Student: Here are the two sequences. The target is GroES, the bacterial co-chaperonin that caps the GroEL folding chamber.
Target, GroES: MATATKSDSTTNLKLKPLADRVVCQRDEAEETTAGGIVLPDSAKEKVNRARVIAVGPGKRDDNGTVHPLSVRPGDHVLLNKYGGDEFEVDALKYTIVKESDILAVIEN
Starting binder, a nanobody: QVQLVETGGGLVQPGGSLRLSCTASGFTLSTWPMTWYRQAPGKQRELVAVISYTGKRTNYTDSVRGRFTISRDNTKNMVYLQMNSLKPEDTAVYYCNVPFTDSWGQGTQVTVSS

A model of the two together, with the target as the first chain:
Amino acid sequence: MATATKSDSTTNLKLKPLADRVVCQRDEAEETTAGGIVLPDSAKEKVNRARVIAVGPGKRDDNGTVHPLSVRPGDHVLLNKYGGDEFEVDALKYTIVKESDILAVIEN
Amino acid sequence: QVQLVETGGGLVQPGGSLRLSCTASGFTLSTWPMTWYRQAPGKQRELVAVISYTGKRTNYTDSVRGRFTISRDNTKNMVYLQMNSLKPEDTAVYYCNVPFTDSWGQGTQVTVSS
Repeated sequence: MATATKSDSTTNLKLKPLADRVVCQRDEAEETTAGGIVLPDSAKEKVNRARVIAVGPGKRDDNGTVHPLSVRPGDHVLLNKYGGDEFEVDALKYTIVKESDILAVIEN
Repeated sequence: QVQLVETGGGLVQPGGSLRLSCTASGFTLSTWPMTWYRQAPGKQRELVAVISYTGKRTNYTDSVRGRFTISRDNTKNMVYLQMNSLKPEDTAVYYCNVPFTDSWGQGTQVTVSS
């Protein structure tokens, strides 16, 4: 646990996903139950939809060919509900996943 | 690639209010989380406020909490920073930014002076 509540609160940190990894921000869950009870953040279920924020360059095969990802920044996607690793920057949550955890691109 | 444009700055007396706006060219802001920063002369750029892409989650640095409100209007592709109860310490150039990018506009100058 860090008390690295740090003066580095600037968000000029660059985060580039490697290989076939994708940084996403999940849609927010329902804040209340059907009965109107406000849920704390810890009780809210993850939703299975997210916005793609950043993508890696793609996997490189043994021949040196890079296989680009099938998603692009800005896409709205379906994710495995519990897939990926969560992290926070400036109190906003993000999820980093492998491309294989992305089930579909939602088209409008 | 992304070009962000901040507007709404100006000269205002202490206790006054300003509303800053953020737009982008060639880019739809409504699909992204957004951040406001500020930088006073001789100081490091510091976080002011953040907003999730849906607009439902926000956070603020302690020095502006309760005085500033970040918001977005996704139908107008705009992100705003409403600044109330302005103090001389709020004098800075204000920038909007998309998290995890290194794209910055010229910013908009806010000067709070009697």
Where does the binder sit, and how are the variants judged?

Tutor: Number both chains sequentially from the first residue shown, not by an antibody scheme. The site on GroES combines strand residues (V23, Q25, R51 to A54, G74, H76, F87, L92, Y94) with loop residues (T11 to L15, D27, E28, P73, D90, A91). It has a greasy patch around L15, I53 and Y94, an acidic edge at D27 and E28, and a positive charge at K14. In the starting model, the binder's CDR1 lies over R51, I53 and P73, CDR2 runs along Q25, D27, E28 and L92, and CDR3 puts F100 on the greasy patch and D102 beside K14.

Structures and binding effects alike are computed by a model, not measured, so whether any of these designs really binds is unknown. Each candidate is compared with the template, the best design so far.

Student: Start with F100Y. In the template, F100 in CDR3 touches the target's L15, I53, V89 and Y94. What is F100Y predicted to do to the interaction?

Tutor: It is predicted to loosen it, so the template stays. The model doesn't settle on a placement for Y100, so its contacts are unknown. A likely reason is that tyrosine's added hydroxyl suits this mostly nonpolar pocket poorly.

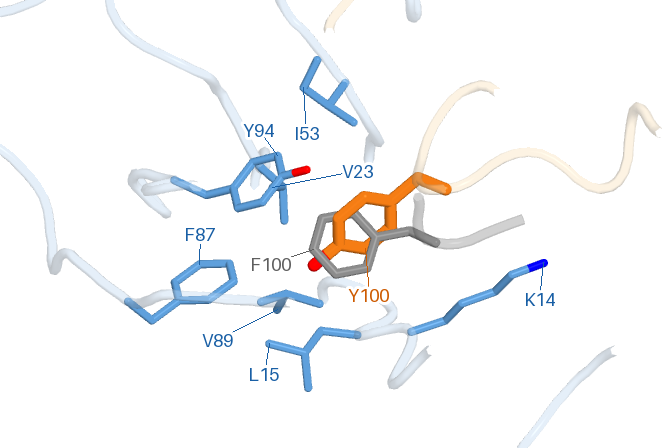
F100Y, with the old side chain in gray, the new one in orange and target residues including L15, I53, V89 and Y94 in blue. In every panel, a dashed line is a polar contact in that particular model; only those that persist from model to model count as bonds in the text.

Student: At the same position, F100S swaps the ring for a small polar side chain. Is it expected to reduce how well the binder holds onto GroES?

Tutor: Yes, the predicted hold is reduced, and F100 remains. The placement of S100 is uncertain too. Serine is probably too small and too polar to replace the ring's nonpolar contact.

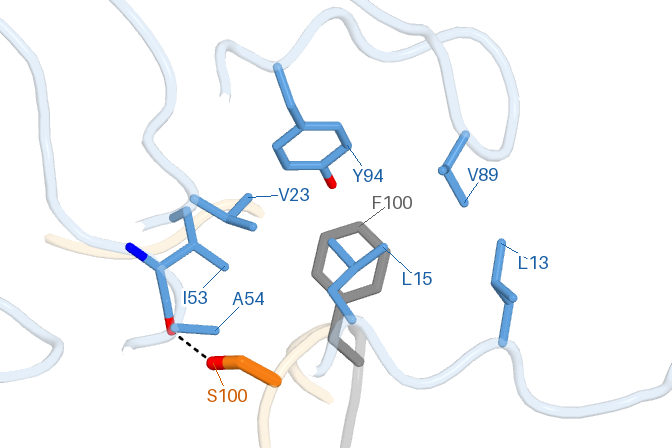
F100S beside target residues L15, V23, I53, A54 and Y94.

Student: Next door is P99R. P99, also in CDR3, only grazes the target's Y94. Which better describes the variant in the predictions: a stronger binder than the template, or a weaker one?

Tutor: Neither; it is predicted to bind about equally well, and the template is kept. Where R99 goes is unclear. Since P99 makes so little contact, there is probably little to lose here.

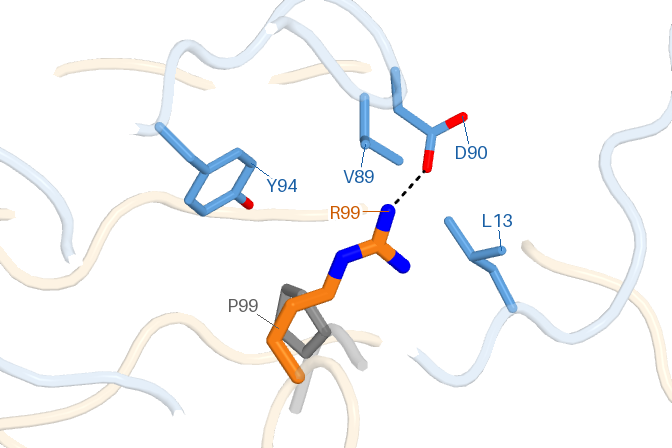
P99R near target residues L13, V89, D90 and Y94.

Student: Now CDR2, with Y53E. Y53 packs on the target's Q25 and R51, hydrogen-bonds to D27, and makes a backbone hydrogen bond to Q25. Is the interaction likely to be reinforced?

Tutor: No, the model expects it to be undermined, so Y53 stays. It gives no reliable position for E53. The variant loses an aromatic ring and places a negative charge near D27 and E28; either could plausibly hurt.

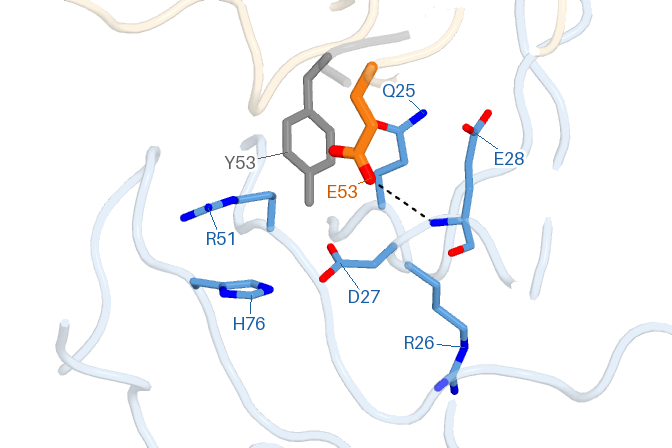
Y53E near target residues Q25, D27, E28 and R51.

Student: Then Y53R reverses the charge at that position. What is the best estimate: does it strengthen, weaken or preserve binding?

Tutor: It weakens binding, by the model's estimate, and the template is unchanged. R53 has no dependable placement either. A positive charge might have been expected to suit D27 and E28, so charge alone doesn't account for both results. Loss of the aromatic ring fits both.

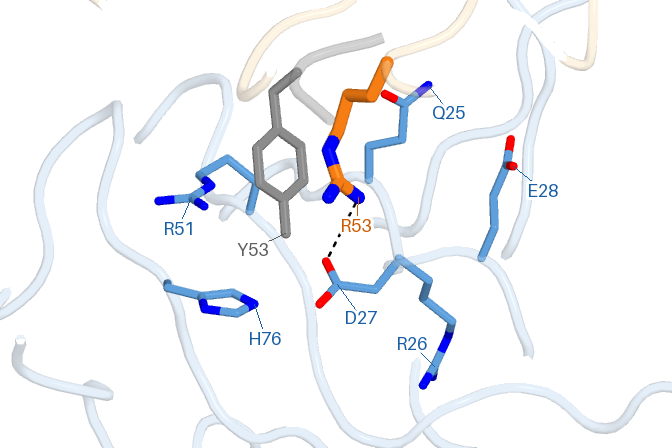
Y53R near target residues Q25, D27, E28 and R51.

Student: Back to the greasy patch with F100L, which removes the ring but stays nonpolar. F100 still touches L15, I53, V89 and Y94. What is this mutation predicted to do to the interaction?

Tutor: Nothing notable; the predicted interaction holds at about the template's level, and F100 is kept. The model is unsure how L100 sits. Leucine is still a sizeable nonpolar side chain, which may be why it is tolerated where serine is not.

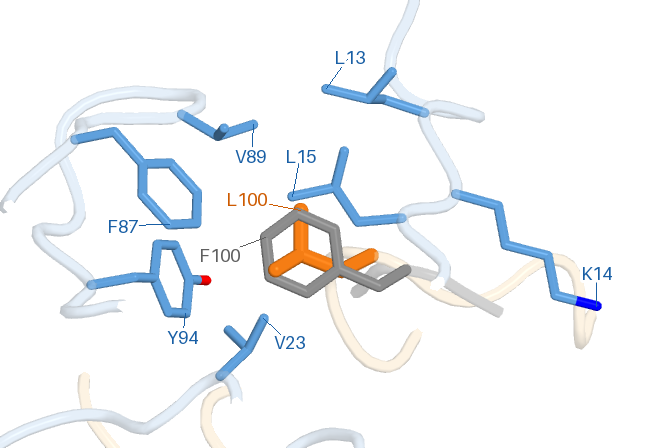
F100L near target residues L15, V23, F87, V89 and Y94.

Student: The next candidate pairs F100H with D102L. F100 has the contacts just described, while D102 packs on K14 and forms a salt bridge with it. Does the pair reduce the predicted hold on the target?

Tutor: Yes, the hold is predicted to be reduced, and neither mutation is adopted. Both new side chains lack a trustworthy placement. Histidine is more polar than phenylalanine, and leucine can't form a salt bridge with K14, but the pair doesn't show which change matters more.

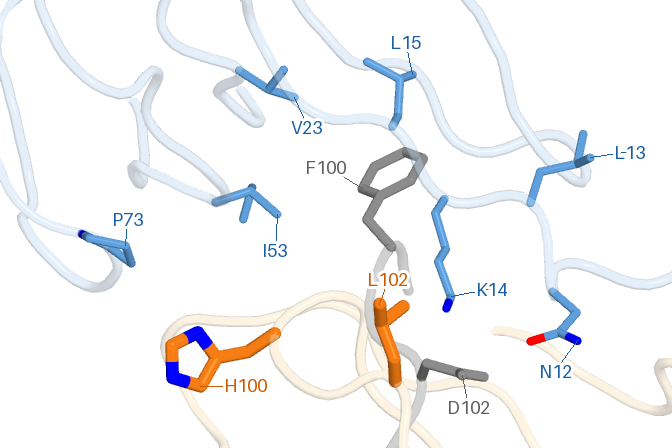
F100H and D102L, laid onto the earlier design's pose, near target residues L13, K14, L15, V23 and I53.

Student: F100G removes the side chain at 100 altogether, and with it the contacts to L15, I53, V89 and Y94. Is the variant predicted to be a stronger binder than the template, or a weaker one?

Tutor: A weaker one, by prediction, so F100 stays. The model can't place G100 firmly. Glycine has no side chain to fill the greasy patch, which probably explains the loss.

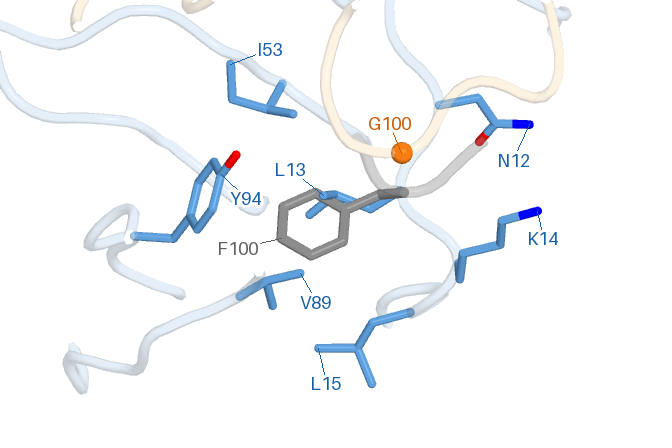
F100G near target residues L13, L15, I53, V89 and Y94.

Student: The next candidate combines T31P in CDR1 with D102Y in CDR3. T31 packs on the target's R51; D102 packs on K14 and salt-bridges to it. Is the interaction likely to be reinforced?

Tutor: Yes, likely reinforced, according to the model, and this pair becomes the new template. P31 still packs on R51. Y102 gives up the salt bridge, but its side chain hydrogen-bonds to the backbone of L13 and L15 and packs on L13 and K14. F100 also gains contact with V23. The new contacts around Y102 may help, though the two mutations were never separated.

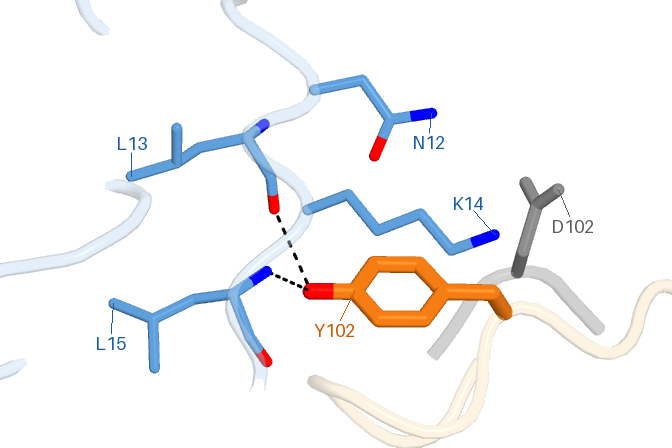
D102Y near target residues N12, L13, K14 and L15.

Student: On that template, T54A and R57Y come together in CDR2. T54 hydrogen-bonds to and packs on E28, and R57 now packs on E28 as well. Does the pair strengthen, weaken or preserve binding, by the best estimate?

Tutor: It preserves it, by the model's estimate, and the template stands. A54 hardly reaches E28, while Y57 hydrogen-bonds to the backbone of A91 and packs on L92. A loss at 54 may cancel a gain at 57, but the pair alone can't show that.

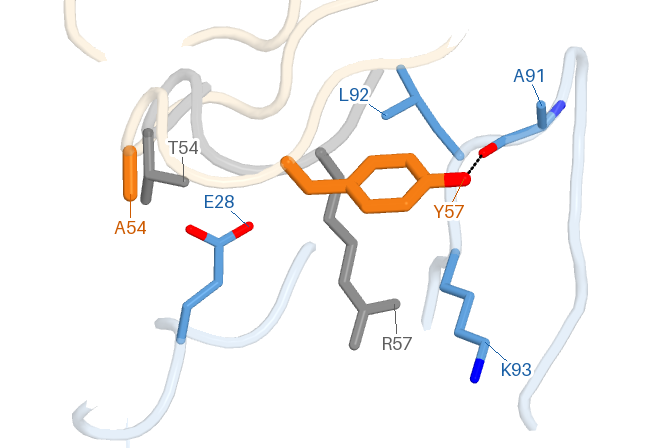
T54A and R57Y near target residues E28, A91 and L92.

Student: W32F, in CDR1, trades one aromatic side chain for a smaller one. W32 packs on the target's I53, P73 and G74. What is the predicted effect on the interaction?

Tutor: It tightens it by a large margin in the predictions, and W32F joins the template. Yet F32 touches the same three residues, and the only listed gain is P31 reaching G74. These contacts don't explain so large an effect; a better fit for the smaller ring is possible but unproven.

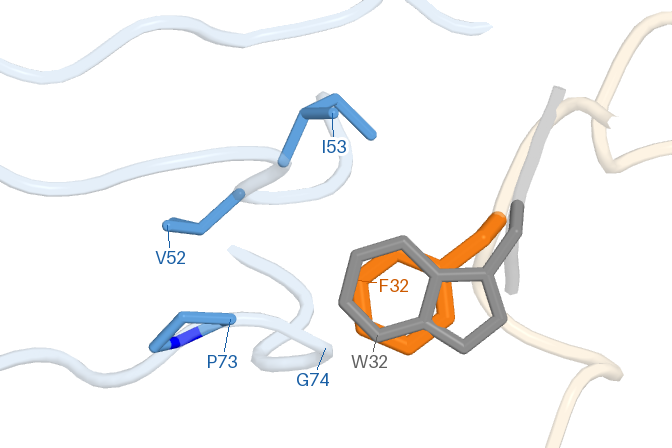
W32F near target residues V52, I53, P73 and G74.

Student: Now R57Y alone, on the template with F32. R57 packs on E28. Is it predicted to reduce how well the binder holds on?

Tutor: No, the predicted hold becomes firmer, and R57Y enters the template. Y57 again hydrogen-bonds to the backbone of A91 and packs on L92. Y37 now packs on D90 and V50 on A91, while F100 loses V89. Tyrosine offers both a ring for L92 and a polar group for the backbone, which likely outweighs the lost contact with E28.

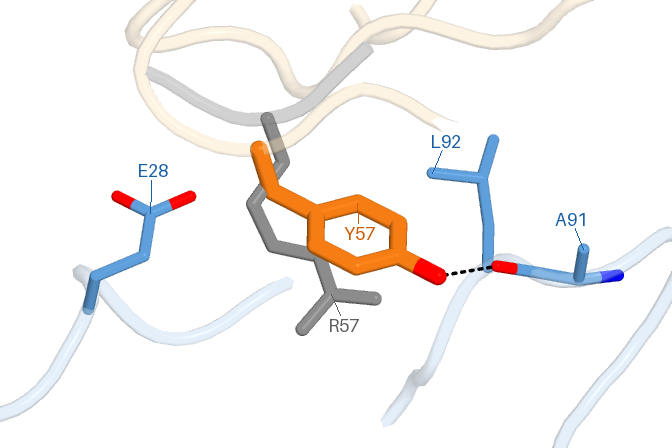
R57Y near target residues E28, A91 and L92.

Student: Y53H revisits CDR2. Y53 packs on Q25, D27 and R51, hydrogen-bonds to D27, and keeps its backbone hydrogen bond to Q25. Is the variant a stronger binder than the template, or a weaker one?

Tutor: Neither; the two are predicted to bind about equally, so Y53 remains. H53 keeps the backbone bond to Q25, hydrogen-bonds to Q25 and D27, and packs on Q25 and R51. V50 loses A91. Histidine is aromatic and can hydrogen-bond, which probably makes it a workable substitute.

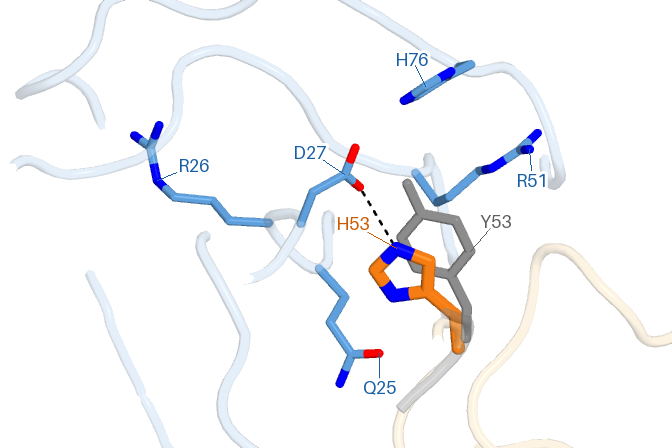
Y53H near target residues Q25, D27 and R51.

Student: Y102R changes CDR3. Y102 now packs on K14 and L15, and its side chain hydrogen-bonds to the backbone of L15. Is the interaction likely to be reinforced?

Tutor: No, likely undermined, the model says, and Y102 stays. R102 loses those contacts and ends up close to K16 on the target. Two positive charges near each other should repel, a plausible part of the cost. V50 also loses A91.

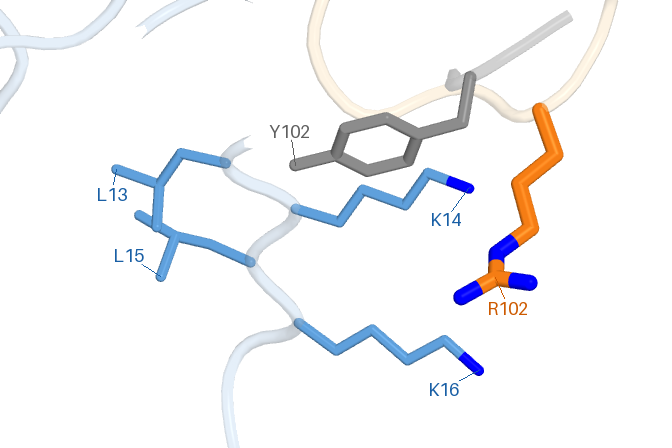
Y102R near target residues L13, K14, L15 and K16.

Student: The next candidate joins K56S with F100L. K56 packs on E28, and F100 now touches L15, V23, I53, A54, F87 and Y94. Does the pair strengthen, weaken or preserve binding?

Tutor: It weakens binding greatly, by the model's estimate, and the template is retained. S56 scarcely meets E28, and L100 keeps only L15 and Y94. P33 loses I53, Y53 loses its backbone bond to Q25, and T54 no longer packs on E28. Y102 gains contacts with L13 and K14, evidently not enough to compensate. F100L alone was tolerated on the starting design, but the template has changed since, so the blame can't be divided.

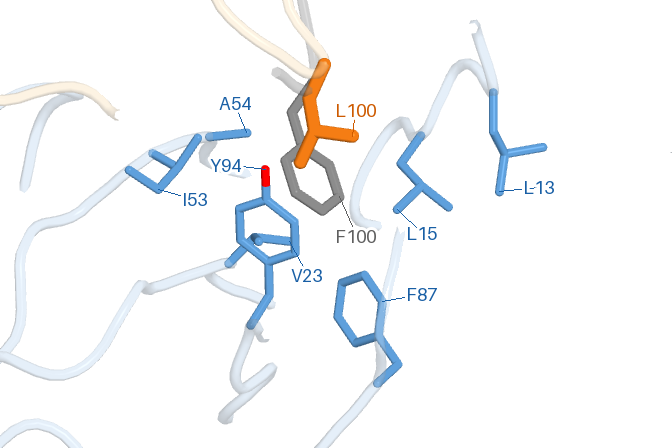
F100L, from the variant that also carries K56S, near target residues L15, V23, I53, F87 and Y94.

Student: Y102G strips the side chain from 102, where Y102 packs on K14 and L15 and bonds to the backbone of L15. What does it do to the predicted interaction?

Tutor: It loosens it, so Y102 is kept. G102 makes no lasting contact with the target, and F100 trades A54 for V89. With arginine also predicted to be worse, the simplest reading is that tyrosine's own contacts matter here.

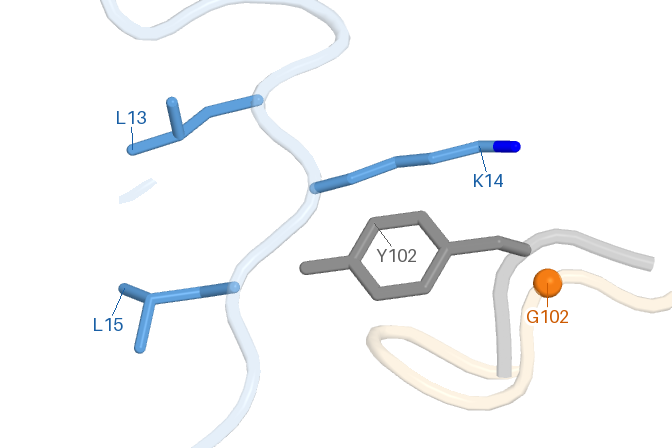
Y102G near target residues L13, K14 and L15.

Student: P31G and P33Y come together in CDR1. P31 packs on R51 and G74; P33 packs on Q25, I53 and Y94. Is the pair expected to reduce the hold on the target?

Tutor: Yes, the predicted hold is much reduced, and the template keeps both prolines. Neither new residue has a clear placement. Glycine lacks a side chain to cover R51, and tyrosine is much bulkier than proline, but the share of each is unknown.

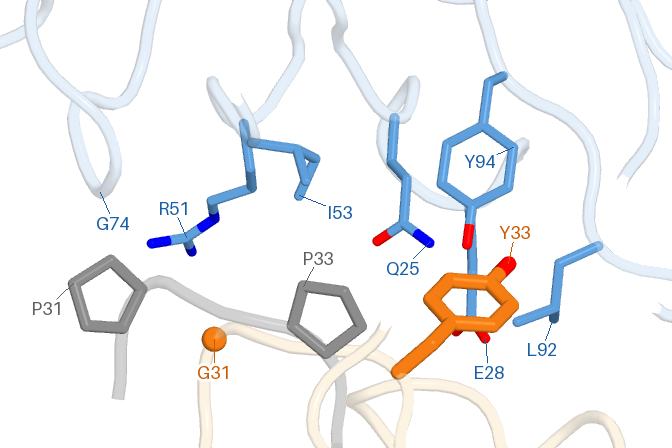
P31G and P33Y near target residues Q25, R51, I53, G74 and Y94.

Student: So which design is the overall best?

Tutor: The template carrying T31P, W32F, R57Y and D102Y, which is predicted to bind far better than the starting design.
Best design: QVQLVETGGGLVQPGGSLRLSCTASGFTLSPFPMTWYRQAPGKQRELVAVISYTGKYTNYTDSVRGRFTISRDNTKNMVYLQMNSLKPEDTAVYYCNVPFTYSWGQGTQVTVSS

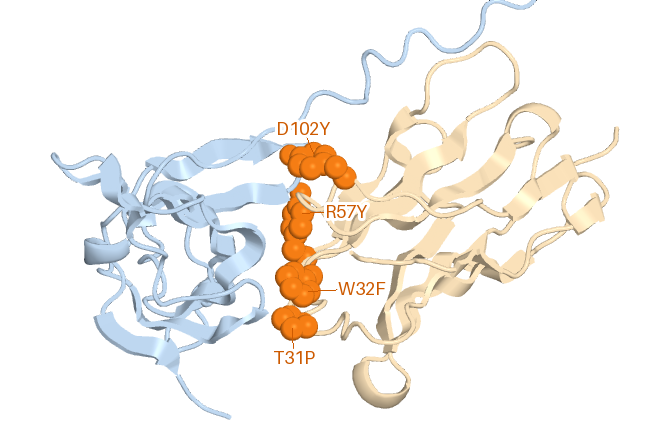
The whole final complex, with GroES in pale blue, the binder in pale orange, and the side chains that differ from the start as orange spheres.

Student: What does this target want from a binder?

Tutor: The predictions favor a large nonpolar side chain at 100, over L15, V23, I53, F87 and Y94. Phenylalanine is the safest choice; leucine matches it once, but fares badly alongside K56S in the later template. Polar replacements and glycine are best avoided.

At 53, keep an aromatic side chain that can hydrogen-bond near Q25 and D27: tyrosine or histidine, not glutamate or arginine. At 57, tyrosine suits A91 and L92. At 102, tyrosine suits K14 and the L15 backbone, while arginine and glycine do worse; its original gain, though, came together with T31P.

In CDR1, phenylalanine at 32 is strongly favored over tryptophan, for reasons the contacts leave open. Prolines at 31 and 33 are worth keeping, though their replacements were tried only together. T54 and K56 both meet E28, but neither was tested alone, so their value is less certain. Position 99, at the margin, appears to tolerate change.